Scientist: What is the target?

Colleague: It is a scavenger receptor cysteine-rich (SRCR) domain of human SCART1, and the binder is an antibody Fv. Every structure and binding outcome we discuss is a computational prediction, not a measurement.

Scientist: Here are the sequences, each chain numbered sequentially from its first residue.

Target: LRLREGQSRCDGRVEVSLDGVWGRVLDDAWDLRGAGVVCRQLGCRGAQQAYDAPAPSRGSVQVALSRVRCLGTETRLTQCNVSATLQEPAGTSRDAGVVCS

Starting design: VH: QVQLVQSGSELKKPGASVKVSCKASGYNFTDHAIHWVRQAPGQGLEWMGWILHEFNLPTYADDFKGRFVFSLDTSVSTAYLQISSLKAEDTAVYYCARRDTDALALDYWGQGTLVTVSS VL: DIVMTQSPLSLPVTPGEPASISCKSSQSVFYSEKNKDFLAWYLQKPGQSPQLLIYWASDRLSGVPDRFSGSGSGTDFTLKISRVEAEDVGVYYCKQGGLTSAFGQGTKLEIK

Where is the site?

Colleague: It covers the target's strand-loop-strand segment from V16 to W22, with D19 and G20 in the loop. Nearby target residues include R2, the stretch from S60 to L65, helical L77 and T78, and V82 to A84.

Scientist: The first candidate changes F to W at VH position 55, in CDR-H2. What happens?

Colleague: Computed binding goes up, and this becomes the current lead. Phenylalanine rests against the target's L18 and T78. Tryptophan keeps both and also reaches V16, L65, L77 and V82. Its larger ring probably covers this mostly hydrophobic patch more fully, outweighing a lost salt bridge between VH E54 and target R76.

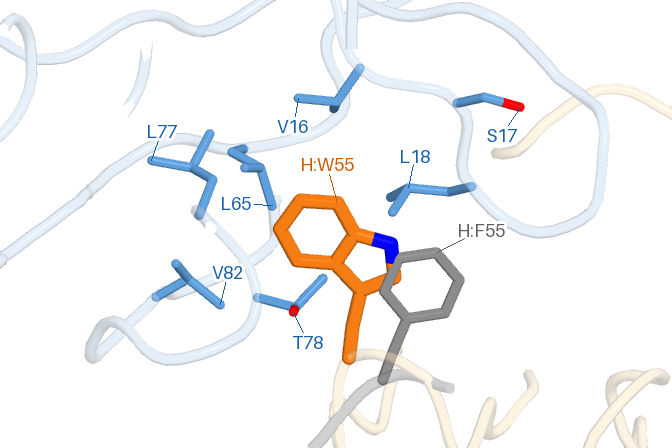
F to W at VH position 55 beside target V16, L18, L65, L77, T78 and V82, with the old side chain gray, the new one orange and target residues blue. The close-ups each come from a single predicted structure, whose polar contacts are dashed; only those that persist from model to model count as bonds in the text.

Scientist: What about F to L at VL position 38, in CDR-L1?

Colleague: That is predicted to be neutral, so the lead stands. Phenylalanine touches target V21, while leucine makes no stable contact. The ring's contact seems to contribute little.

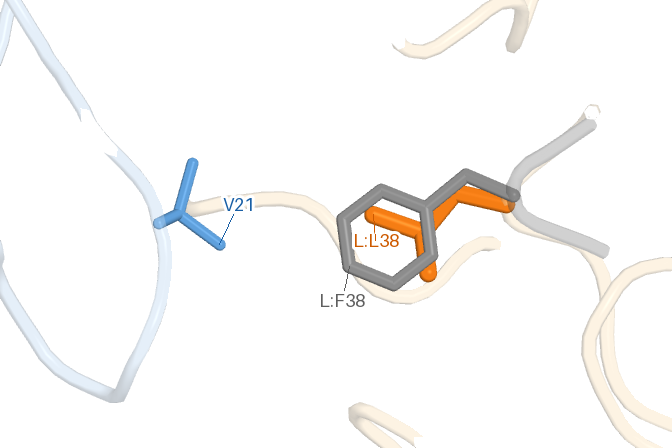
F to L at VL position 38, shown with target V21.

Scientist: And L to Q at VH position 57, in CDR-H2?

Colleague: It ranks lower than the current lead and is dropped. Leucine lies against target A84, whereas glutamine hydrogen-bonds to the backbone of V82. VH W55 also loses target L77, and VL D1 loses a hydrogen bond to target Q87. A polar group may be a poor trade beside the hydrophobic patch.

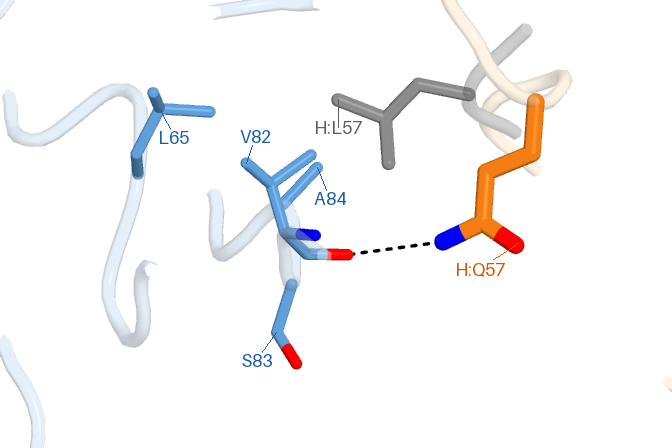
L to Q at VH position 57, with target L65, V82, S83 and A84.

Scientist: Suppose VL position 38 goes from F to N.

Colleague: It scores level with the lead and is not kept. Asparagine loses target V21, though elsewhere VH L57 gains target L18, VH T101 gains G20 and VH L104 gains V21. Both nonpolar and polar replacements are tolerated, suggesting the ring is dispensable.

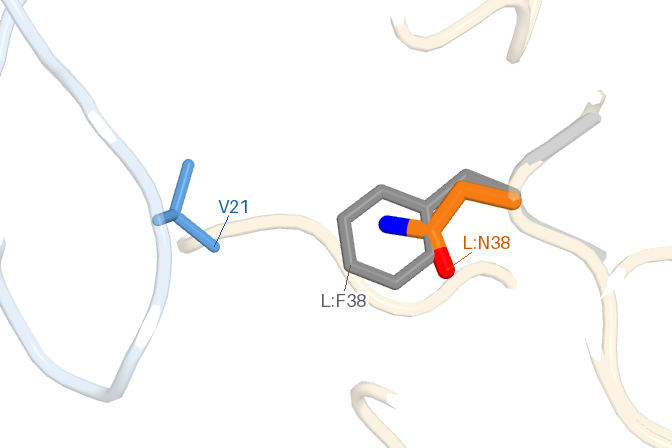
F to N at VL position 38, shown with target V21.

Scientist: How does G to A at VL position 97, in CDR-L3, fare?

Colleague: Computed binding holds steady, and glycine stays. It only grazes target V21, and alanine has no lasting contact. VL D1's bond to target Q87 disappears, at no apparent cost.

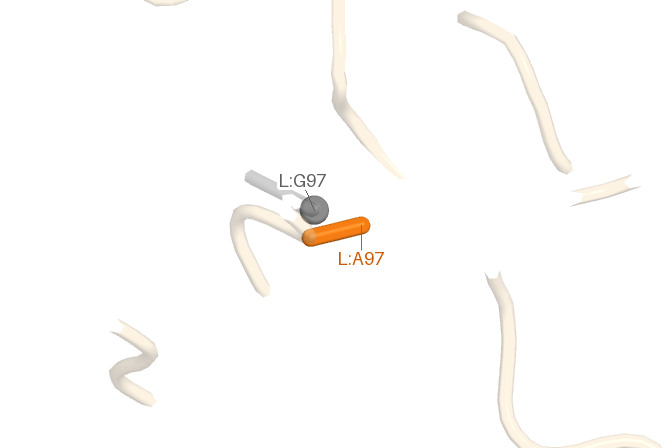
G to A at VL position 97, with no target residue near enough to draw.

Scientist: Next door, what does G to E at VL position 98 do?

Colleague: It is predicted to impair binding, so it is discarded. Both residues merely brush target Q62. VH T59 gains contact with target A84 and VL T100 a hydrogen bond to Q62, while VL D1 loses its bond to Q87. These shifts do not clearly explain the decline.

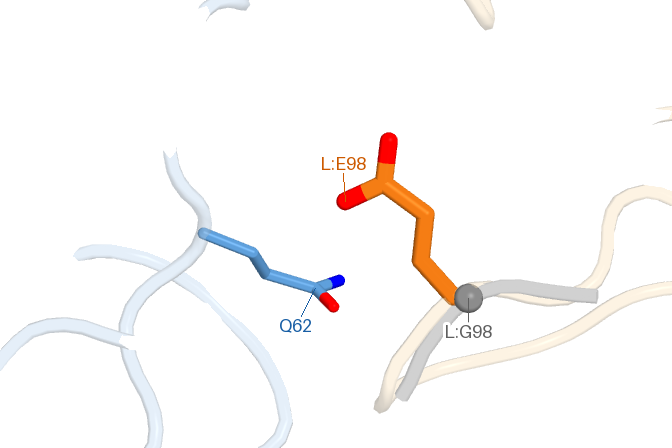
G to E at VL position 98, beside target Q62.

Scientist: What about P to A at VH position 58, in CDR-H2?

Colleague: This candidate scores above the current lead and replaces it, carrying VH W55 along. Neither residue has a stable target contact, so the contacts offer no explanation. Removing proline's backbone constraint might let the loop bearing VH W55 and L57 settle more comfortably.

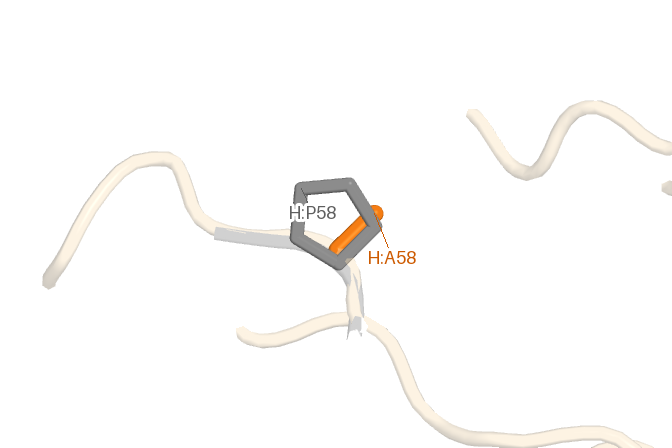
P to A at VH position 58, with no target residue near enough to draw.

Scientist: Then comes L to Y at VH position 104, in CDR-H3.

Colleague: The mutation is predicted to be neutral and is left out. Leucine touches target G20. Tyrosine does too, while reaching V21 and hydrogen-bonding to the G20 backbone. VH R99 gains a bond to the target D19 backbone, and VL D1 loses its bond to Q87. New hydrogen bonds may only repay the cost of displacing water.

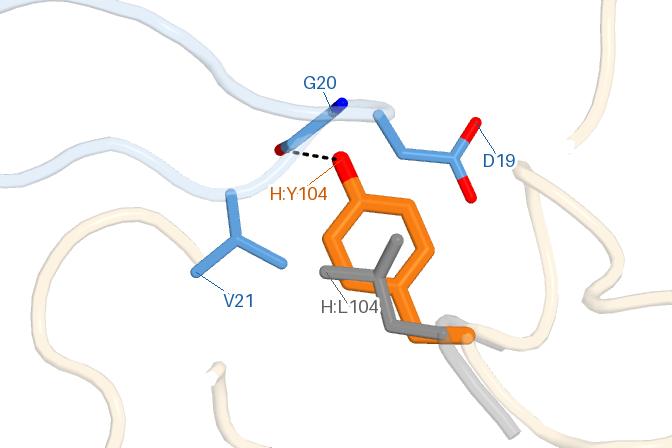
L to Y at VH position 104, with target D19, G20 and V21.

Scientist: What if VL position 98 changes from G to R?

Colleague: It ranks alongside the lead, which keeps its glycine. Arginine lies against target Q62, which glycine only skims, and VH D62 loses a hydrogen bond to target Q87. Since a long side chain fits, glutamate's penalty may reflect its negative charge more than its size.

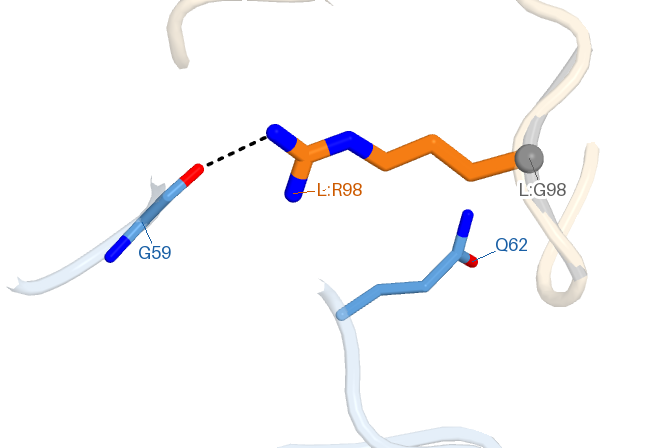
G to R at VL position 98, with target G59 and Q62.

Scientist: And W to Y at VH position 55?

Colleague: Computed binding goes down, so tryptophan stays. Tyrosine retains the target's L18, L65, L77, T78 and V82. It misses V16 and the hydrogen bond that tryptophan makes to the S17 backbone in the current lead. With phenylalanine also ranking lower, the site appears to favor the broad indole ring, perhaps helped by its NH donor.

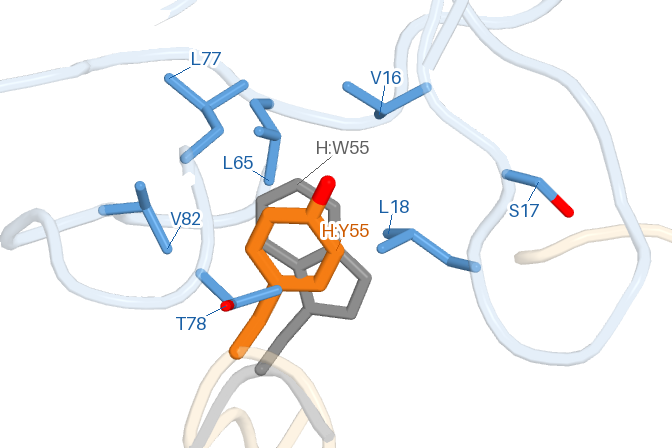
W to Y at VH position 55, among target V16, S17, L18, L65, L77, T78 and V82.

Scientist: How about D to L at VH position 107, in CDR-H3?

Colleague: It is predicted to improve binding and joins VH W55 and A58 in the current lead. Neither residue holds a contact with the target. VH H35 regains a hydrogen bond to target D19, while VH L52 loses D19 and VL D1 loses Q87. The effect is presumably indirect, perhaps through loop shape or the removed charge, but the contacts do not settle it.

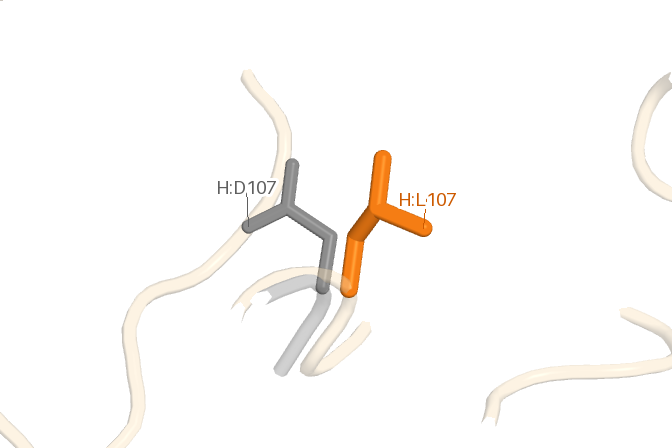
D to L at VH position 107, with no target residue near enough to draw.

Scientist: What does L to I at VH position 52, in CDR-H2, give?

Colleague: Computed binding is essentially unchanged, and leucine remains. Leucine meets target L18, whereas isoleucine meets D19, and VL T100 gains a hydrogen bond to target Q62. These similarly sized side chains seem interchangeable here.

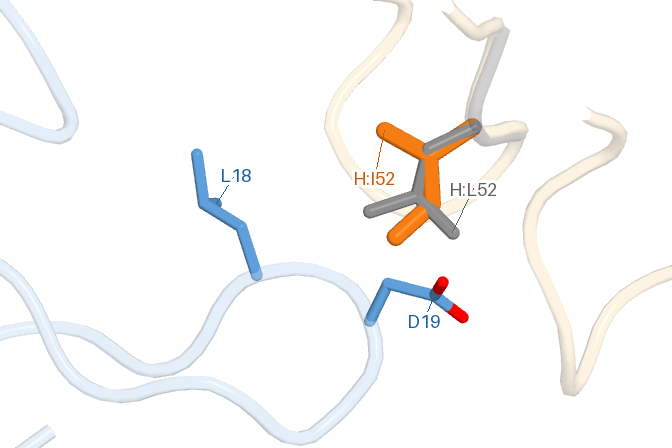
L to I at VH position 52, with target L18 and D19.

Scientist: And A to Y at VH position 33, in CDR-H1?

Colleague: It scores far below the current lead and is rejected. Alanine sits against target D19 and hydrogen-bonds to it through its own backbone. Tyrosine touches L18 and D19 but loses that bond, and the returning salt bridge between VH E54 and target R76 does not compensate. The bulky ring probably crowds the space where D19 sits.

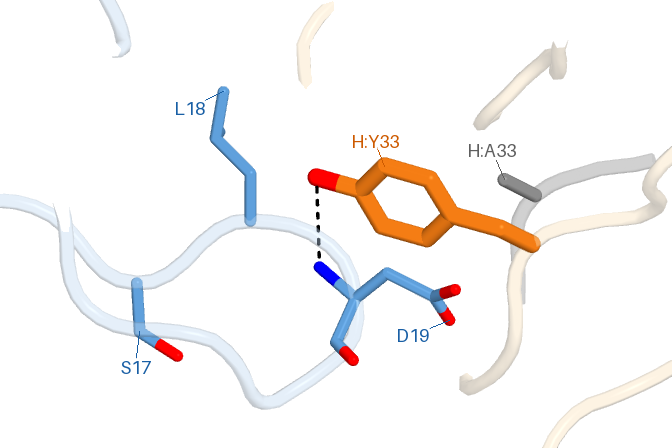
A to Y at VH position 33, with target S17, L18 and D19.

Scientist: What about T to K at VL position 100, in CDR-L3?

Colleague: It ranks about the same, so it is not carried forward. Threonine makes glancing contact with target Q62, while lysine reaches L86. Neither contact appears decisive.

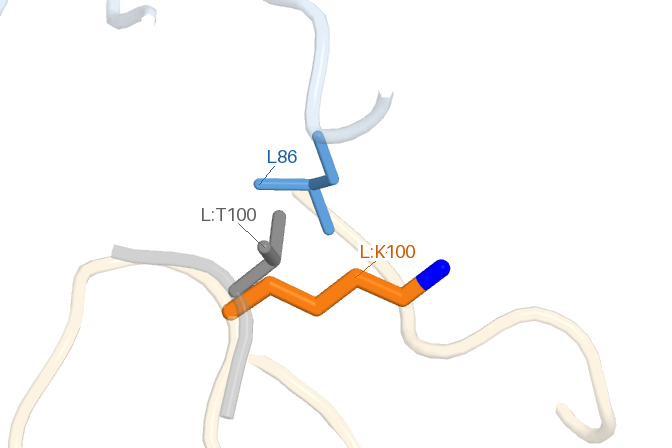
T to K at VL position 100, beside target L86.

Scientist: And R to G at VH position 99, in CDR-H3?

Colleague: That is predicted to be neutral, leaving the lead as it is. Arginine lies against target D19 and forms a salt bridge with it. Glycine makes no stable contact, and VH H35's bond to D19 goes too. The contacts do not explain this tolerance, though burying charges carries a cost that can cancel a salt bridge's benefit.

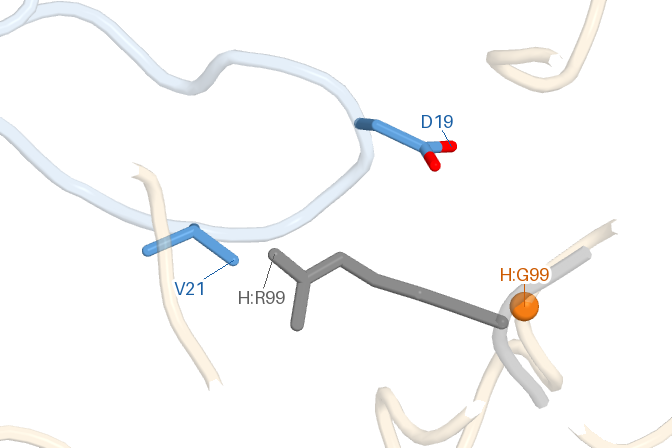
R to G at VH position 99, with target D19 and V21.

Scientist: Which design comes out best overall?

Colleague: The one combining F to W at position 55, P to A at position 58 and D to L at position 107, all in VH. It ranks far higher than the start, and its interface is predicted with confidence.

Final design: VH: QVQLVQSGSELKKPGASVKVSCKASGYNFTDHAIHWVRQAPGQGLEWMGWILHEWNLATYADDFKGRFVFSLDTSVSTAYLQISSLKAEDTAVYYCARRDTDALALLYWGQGTLVTVSS VL: DIVMTQSPLSLPVTPGEPASISCKSSQSVFYSEKNKDFLAWYLQKPGQSPQLLIYWASDRLSGVPDRFSGSGSGTDFTLKISRVEAEDVGVYYCKQGGLTSAFGQGTKLEIK

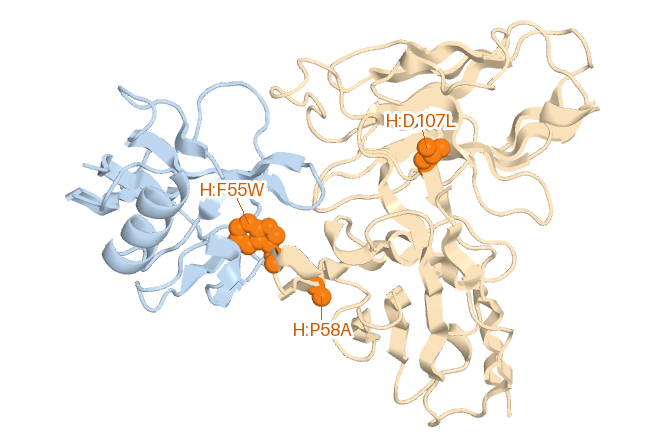
The final complex, with the target pale blue, the binder pale orange and side chains that differ from the start as orange spheres.

Scientist: So what does this target want from a binder?

Colleague: The predictions favor tryptophan at VH 55, covering the target's V16, L18, L65, L77, T78 and V82, with nonpolar leucine beside it at VH 57. They favor small alanine at VH 33, against target D19. Away from direct contact, they prefer alanine to proline at VH 58 and leucine to aspartate at VH 107.

VH W50 and VL L99 also meet target L18, VL Y31 meets V21 and W22, and VL E33 pairs with R2, but no candidate tests them. VH 52, 99 and 104 and VL 38, 97 and 100 tolerate the replacements tried, without predicted gain. The predictions argue against a smaller ring at VH 55, glutamine at VH 57, glutamate at VL 98 and, most strongly, bulky tyrosine at VH 33.